Student: What surface of the target does this antibody Fv cover?

Tutor: It lies across several strands and adjoining loops of YigI, a bacterial medium/long-chain acyl-CoA thioesterase, where charged and hydrophobic side chains mix. All structures and effects here are model predictions, untested by experiment.

Student: The target sequence is: MRLLDAGEGWCETEIEIGQQHEQQDGFIHAGVQATMADHSAGTAAATLIRPGQYVLTVEFKINLLRPAKGKQLRCRAEVLRPGKTLTVVESSLLTEKLVSKATVTIAVLDK

The starting Fv, numbered sequentially along each chain, is: VH: QITLKESGPTLVKPTQTLTLTCTFSGFSLEDTIYIDSWIRQPPGKALEWLALITQTDNKSNNPSLKSRLTVTKDTSKNQVVLTMTNMDPVDTATYYCARKPVFTSLQYWGQGTLVTVSS VL: DIQMTQSPSSLSTSVGDRVTITCRASQGIDSHLAWYQQKPGKAPKLLIYEASKLQSGVASRFSGSGSGTDFTFTISSLQPEDVATYFCQQSYGGLYTFGQGTKLEIK

In silico complex, binder last:
Amino acid sequence: MRLLDAGEGWCETEIEIGQQHEQQDGFIHAGVQATMADHSAGTAAATLIRPGQYVLTVEFKINLLRPAKGKQLRCRAEVLRPGKTLTVVESSLLTEKLVSKATVTIAVLDK
Amino acid sequence: QITLKESGPTLVKPTQTLTLTCTFSGFSLEDTIYIDSWIRQPPGKALEWLALITQTDNKSNNPSLKSRLTVTKDTSKNQVVLTMTNMDPVDTATYYCARKPVFTSLQYWGQGTLVTVSS
Amino acid sequence: DIQMTQSPSSLSTSVGDRVTITCRASQGIDSHLAWYQQKPGKAPKLLIYEASKLQSGVASRFSGSGSGTDFTFTISSLQPEDVATYFCQQSYGGLYTFGQGTKLEIK
């Protein structure tokens, strides 16, 4: 997974889809989408933390909206609400169109 | 047809606050993920990025102008507003709004509006 | 603060010639670079994003390459309508910096 772009409270990421990412009918596995959504959300949240802090996912929910198929999967993660303790992030995953959306709750912790 | 249109004053006196509005139209409902920016260009000079705002209200300002800039949006009117305080003659420039669709760069630009700062 | 240095600042060449413009970043920006064309009195037009990806609707004679700190923009065969100023723009970390521009003329 590579970082395409990022700023304060957001990022854009991409993964090249290989056979290991696909279920037996050639659709991108839900677990791959969930992992990408979670990692991208953490990246977006990390753009807002200070030195000496780190982030951990507390919970997330993913909605699989369309069959996901393609050579690339891309994610836009956007902080919906920053917080001193909890940050809420929305991850939107796309092939050519939106295929899934996740809401990720992330704890902001001191080292 | 996709359009971005800057509106606001074309003449501002030094120390005054500039308020510019960008109005977006013609974007489809499928174009829901984007970032909007303000950029300026002094006559004959380079483009200078000022600020951005995302659809969920994440913001960044050019660090050299940070305290002077406020960017807000009014989603009900499809508008983004730039406020720039303490204007000076060196701020004379053409001001543009622009939209970055997801996974690209600044694809859509307004035509720009020249703002002159003089006594 | 990431600075972008474009070269040359101006260029005059003939129709059909190959044109090369470079941008150098003051620090590594991976492939987070775009190229824009700006004609007098007009807003910039996006040509290339992510260093080498051609924007939809842009002629194939335009191309970009590079990563890290050194980037190249090429027009394979200059056309009369390509007279413009060209800008590079970095977007590393969500803060945008433009190069000073390269004025391209035909003669």

Residues without VH or VL belong to the target. What happens with VH Glu30 to Arg, VH Val102 to Leu and VH Phe103 to Asn?

Tutor: The variant is a far poorer predicted binder, with no reliable placement on the target. In the starting CDR-H3, VH Val102 rests against Glu12 and Arg76, while VH Phe103 contacts both, plus Arg74, Cys75 and Leu94. Small, polar Asn probably cannot fill that patch, though the substitutions are not separated.

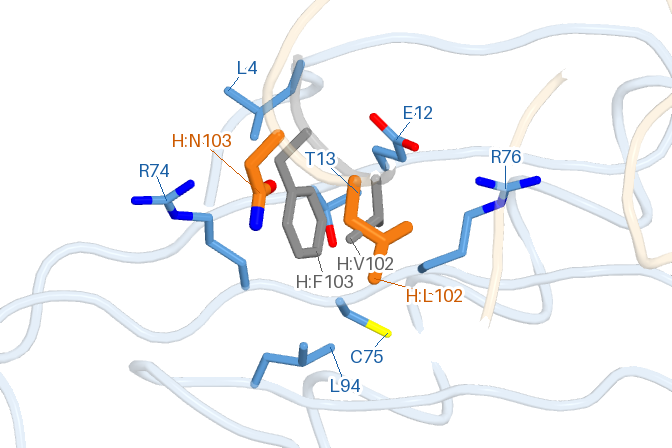
VH Phe103 to Asn and Val102 to Leu, overlaid on the earlier pose near Glu12 and Arg76, with old side chains gray, new ones orange and target residues blue. Here and below, any dashes link polar atoms that lie close in one sampled model; the text follows the consensus of the predictions, so the two can differ.

Student: What about VH Leu52 to Val with VH Phe103 to Arg?

Tutor: Again a much poorer predicted binder, with no dependable pose. VH Leu52 only grazes Trp10, so suspicion falls on replacing the ring with a positive charge near Arg74 and Arg76.

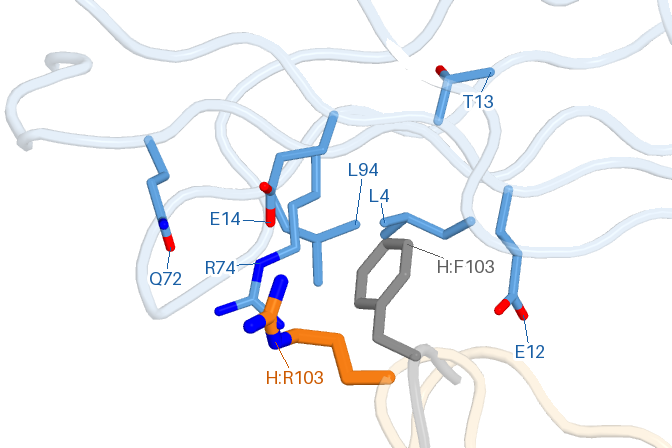
VH Phe103 to Arg, overlaid on the earlier pose near Glu12 and Arg74.

Student: And VH Phe103 to Asn with VL Tyr96 to Phe?

Tutor: This is a far poorer predicted binder that cannot be placed reliably. VL Tyr96 hardly reaches Asp5, making the lost CDR-H3 packing the likelier cause.

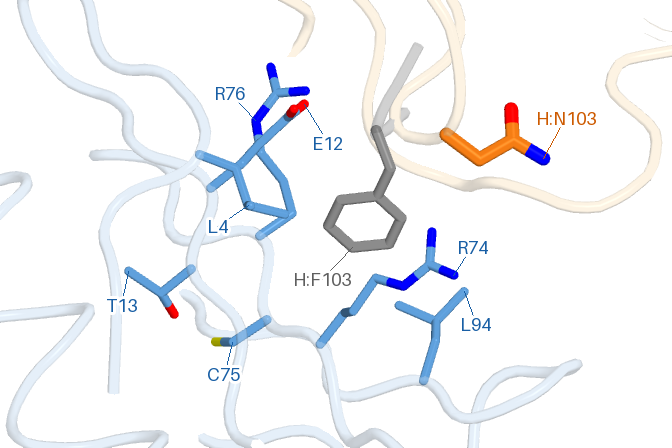
VH Phe103 to Asn, overlaid on the earlier pose near Cys75 and Leu94.

Student: How does VH Phe103 to Trp fare with VL Gly93 to Trp?

Tutor: It makes a far poorer predicted binder, its pose uncertain. VL Gly93 skims Ala6 and Gly7, where there may be little room. Either bulky Trp could crowd the interface.

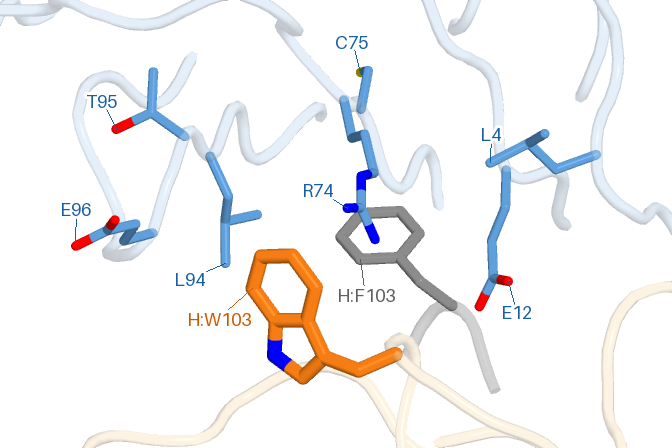
VH Phe103 to Trp, overlaid on the earlier pose near Arg74 and Leu94.

Student: Suppose we take VH Thr54 to Ala, VH Asn58 to Trp and VL Gly94 to Leu?

Tutor: We get a much poorer predicted binder without a trustworthy pose. Both original CDR-H2 residues hydrogen-bond to Glu78; Ala lacks the hydroxyl, and Trp may not fit. Leu could also disturb the backbone hydrogen bond between VL Gly94 and Ala6.

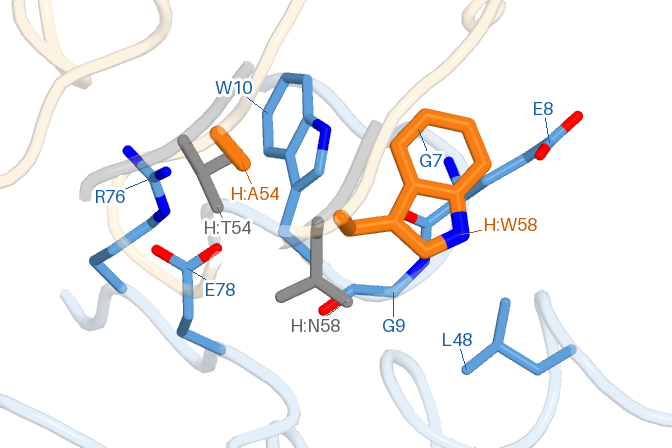
VH Asn58 to Trp and Thr54 to Ala, overlaid on the earlier pose near Trp10 and Glu78.

Student: What comes of VH Thr104 to Ser and VL His32 to Gly?

Tutor: A better predicted binder, which becomes the working design. VH position 104 has no lasting contact either way, and VL Gly32 gives up the histidine's backbone hydrogen bonds to Leu3 and Leu4. However, VL Glu50 gains a salt bridge to Arg74, despite nearing the like-charged Glu14, and VL Tyr96 hydrogen-bonds to Asp5. Smaller side chains may let these neighbours settle closer.

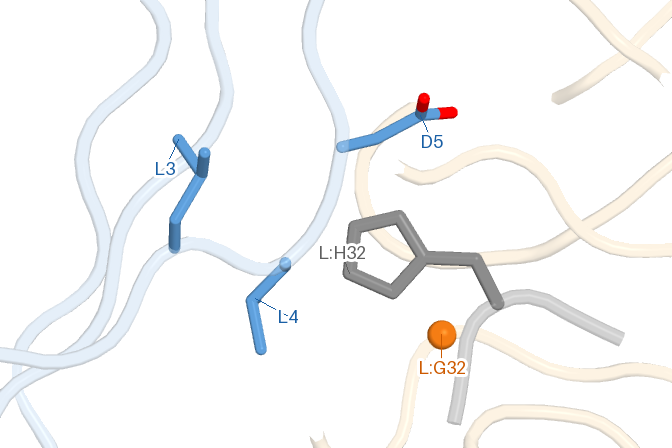
VL His32 to Gly beside Leu3, Leu4 and Asp5.

Student: From there, what about VH Tyr34 to Trp, VH Val102 to Arg and VH Phe103 to Glu?

Tutor: That is a far poorer predicted binder, with no credible placement. Two hydrophobic residues lying against Glu12 and Arg76 become charged, plausibly bringing repulsion and a cost for shedding water.

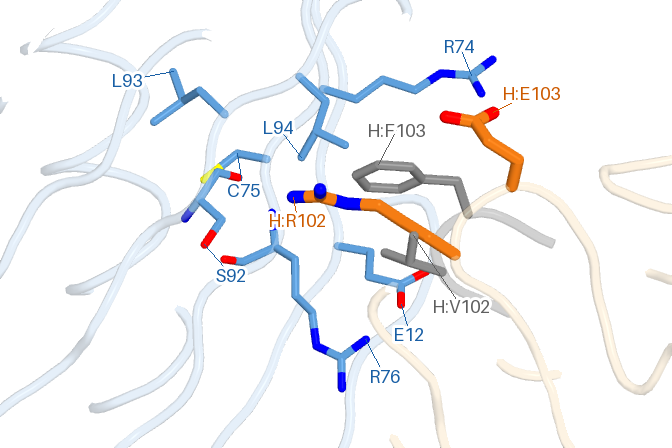
VH Phe103 to Glu and Val102 to Arg, overlaid on the earlier pose near Glu12 and Arg76.

Student: And VH Ile33 to Val, VL Leu33 to Phe and VL Gly93 to Lys?

Tutor: The variant is a poorer predicted binder. VH Val33 still meets Arg76, VL Phe33 makes no stable contact, and VL Lys93 just brushes Ala6 and Gly7. Hydrogen bonds from VH Asn58 to Gly9 and VL Tyr96 to Asp5 disappear, perhaps outweighing new ones to Glu78 and Leu4.

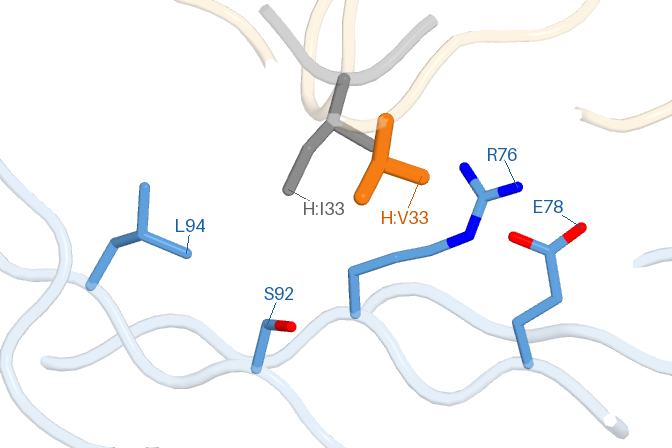
VH Ile33 to Val near Arg76 and Ser92.

Student: What if VH Ile33 to Val accompanies VH Glu30 to Asp?

Tutor: Then it is a far poorer predicted binder. VH position 33 still lies against Arg76, and VH position 30 has no persistent contact before or after, so the contacts do not explain the drop.

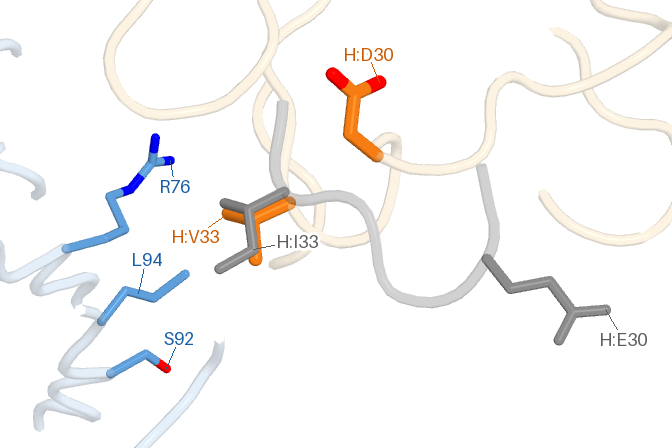
VH Ile33 to Val and Glu30 to Asp, with Arg76, Ser92 and Leu94.

Student: How about VH Ile33 to Gln with VL Lys53 to Trp?

Tutor: Also a much poorer predicted binder. Polar Gln trades packing against Arg76 for glancing contacts. Trp removes a positive charge near Arg74 but hardly engages it or Arg2. The lost packing may matter more than the relieved repulsion.

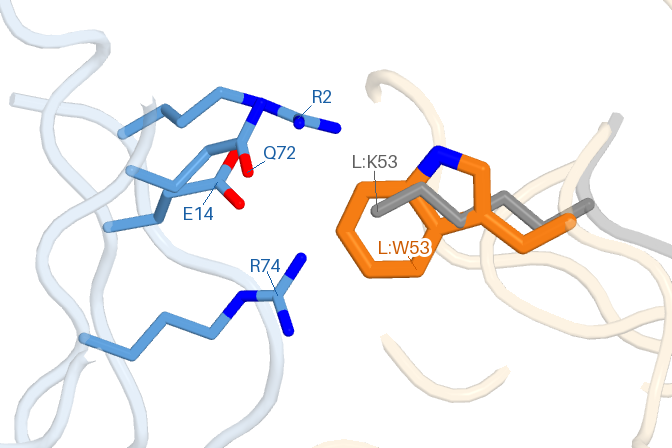
VL Lys53 to Trp near Arg2 and Arg74.

Student: What do VH Phe103 to Met, VL Glu50 to Gln and VL Gly94 to Leu give?

Tutor: A far poorer predicted binder, whose position is unresolved. Met lacks the flat ring, neutral Gln cannot keep the salt bridges to Arg2 and Arg74, and Leu may strain the backbone beside Ala6. Any could contribute.

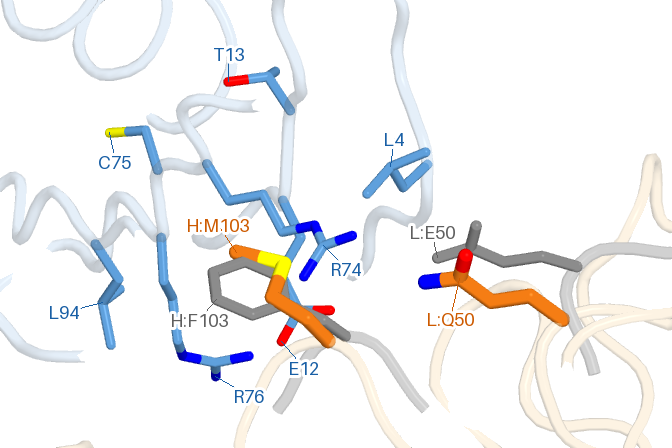
VH Phe103 to Met and VL Glu50 to Gln near Glu12 and Arg74.

Student: And VH Thr54 to Ser with VH Phe103 to Arg?

Tutor: This too is a much poorer predicted binder lacking a reliable pose. Ser retains a hydroxyl that could reach Glu78, so exchanging the ring for Arg again looks the likelier cause.

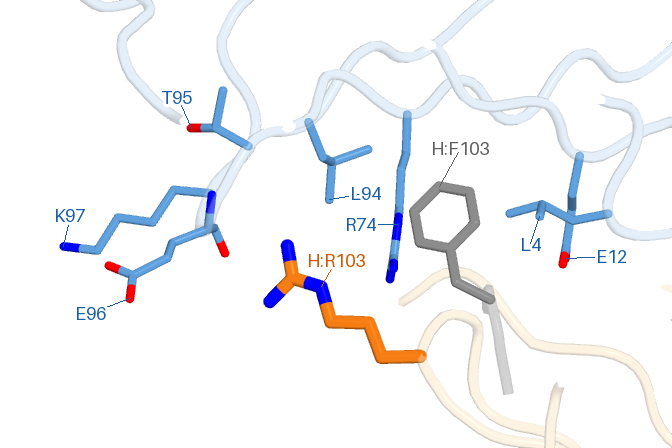
VH Phe103 to Arg, overlaid on the earlier pose near Arg74 and Leu94.

Student: What happens with VH Thr56 to Val, VL Gly32 to His and VL Ser91 to Asp?

Tutor: The variant is a far better predicted binder and becomes the working design. VH Val56 loses hydrogen bonds to Glu78 and Val79 but still rests against Glu78 and Leu80, the latter a natural hydrophobic partner. Restored VL His32 bonds to the Leu4 backbone and contacts Asp5, which VL Asp91 only grazes.

The pose also shifts. VH Asp31 gains a salt bridge to Arg66 and a backbone hydrogen bond with Leu98, and the VH Glu30 backbone bonds to Arg66. Meanwhile VH Ile35 loses its packing with Trp10 and Arg76, as does VH Thr54 with Trp10. The new CDR-H1 contacts may explain the gain, but no single substitution can take credit.

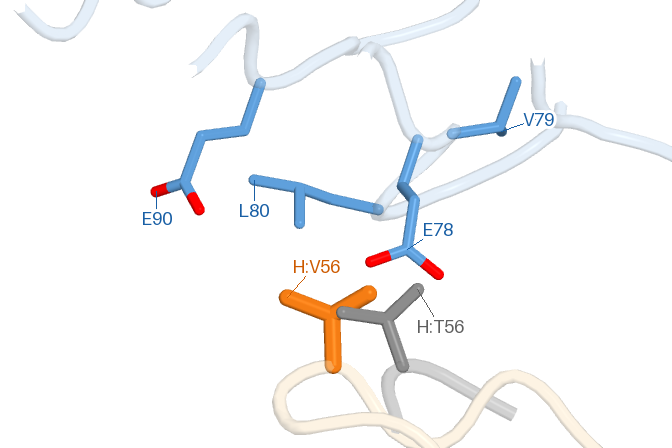
VH Thr56 to Val beside Glu78, Val79 and Leu80.

Student: On that background, what about VL Asp30 to Met and VL Glu50 to Trp?

Tutor: It is a comparable predicted binder, so the working design stays. Met remains peripheral, while Trp replaces the Arg74 salt bridge with packing against Leu4 and Arg74, apparently an even trade.

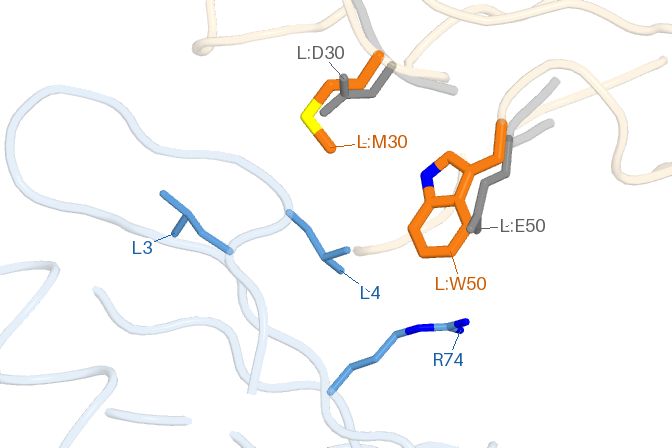
VL Glu50 to Trp and Asp30 to Met near Leu3, Leu4 and Arg74.

Student: And VL Glu50 to Trp with VH Phe103 to Trp and VL Tyr92 to His?

Tutor: That combination is a poorer predicted binder. VH Trp103 contacts Leu94 instead of Arg76, and VH Val102 loses Leu94. VL His92 hydrogen-bonds to Asp5 in place of packing. VL Trp50 gives up the salt bridge and here only skims Leu4, so the two large rings may not fit well together.

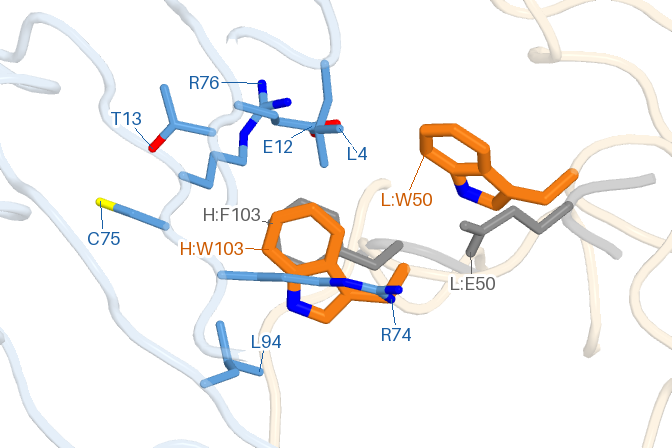
VH Phe103 to Trp and VL Glu50 to Trp near Leu4, Arg74 and Leu94.

Student: How do VH Glu30 to Asp, VH Ile33 to Val and VH Asn58 to Ile fare?

Tutor: They give a far poorer predicted binder with no dependable placement. In the working design, VH Glu30 bonds to Arg66 through its backbone, VH Ile33 meets Ser92, and VH Asn58 makes only faint contacts. The first two substitutions also fare badly as a pair earlier, so VH Ile58 need not be responsible.

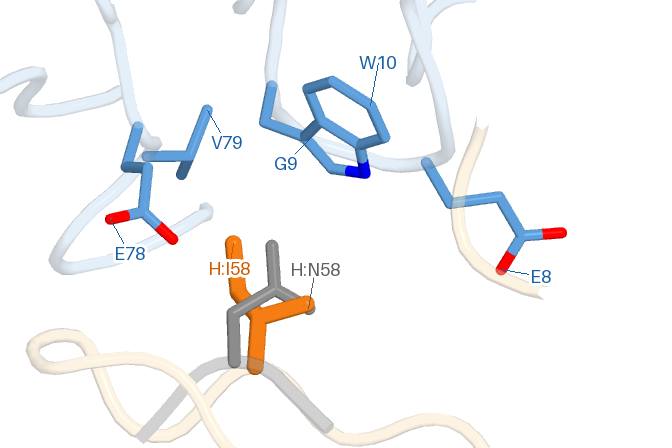
VH Asn58 to Ile, overlaid on the earlier pose near Gly9, Trp10 and Glu78.

Student: Which design is best overall?

Tutor: The one carrying VH Thr56 to Val, VH Thr104 to Ser and VL Ser91 to Asp, with VL His32 restored. It is a far better predicted binder than the start, with a confidently modelled interface: VH: QITLKESGPTLVKPTQTLTLTCTFSGFSLEDTIYIDSWIRQPPGKALEWLALITQVDNKSNNPSLKSRLTVTKDTSKNQVVLTMTNMDPVDTATYYCARKPVFSSLQYWGQGTLVTVSS VL: DIQMTQSPSSLSTSVGDRVTITCRASQGIDSHLAWYQQKPGKAPKLLIYEASKLQSGVASRFSGSGSGTDFTFTISSLQPEDVATYFCQQDYGGLYTFGQGTKLEIK

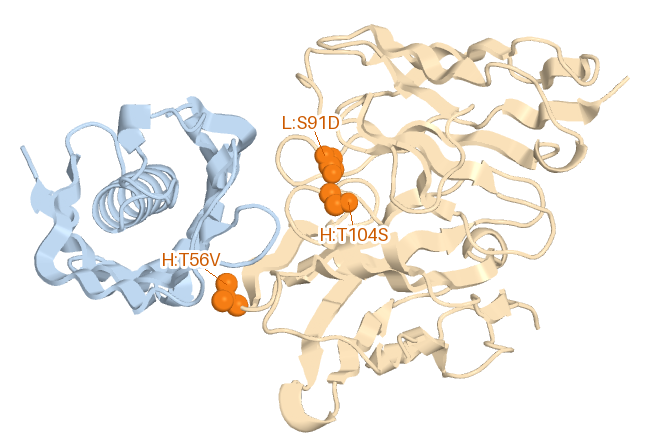
The final complex, with the target pale blue, the binder pale orange and side chains that differ from the start as orange spheres.

Student: So what does this target want from a binder?

Tutor: The predictions favor a hydrophobic CDR-H3, with VH Phe103 against Leu4, Glu12 and Arg74 through Arg76, and VH Val102 against Arg76 and Leu94. Around it they favor Ile at VH 33, a hydroxyl at VH 54 for Glu78, and a compact hydrophobe at VH 56 beside Leu80. Acidic VH Asp31 and VL Glu50 pair with Arg66 and Arg74, although aromatic packing can apparently replace the latter bridge. VL His32, Tyr92 and Gly93 hold the target's Leu4 and Asp5.

They disfavor variants that replace VH Phe103 or VH Ile33, or put large or hydrophobic side chains at VH 58, VL 93 or VL 94. Because these substitutions always come in combination, each preference remains an inference.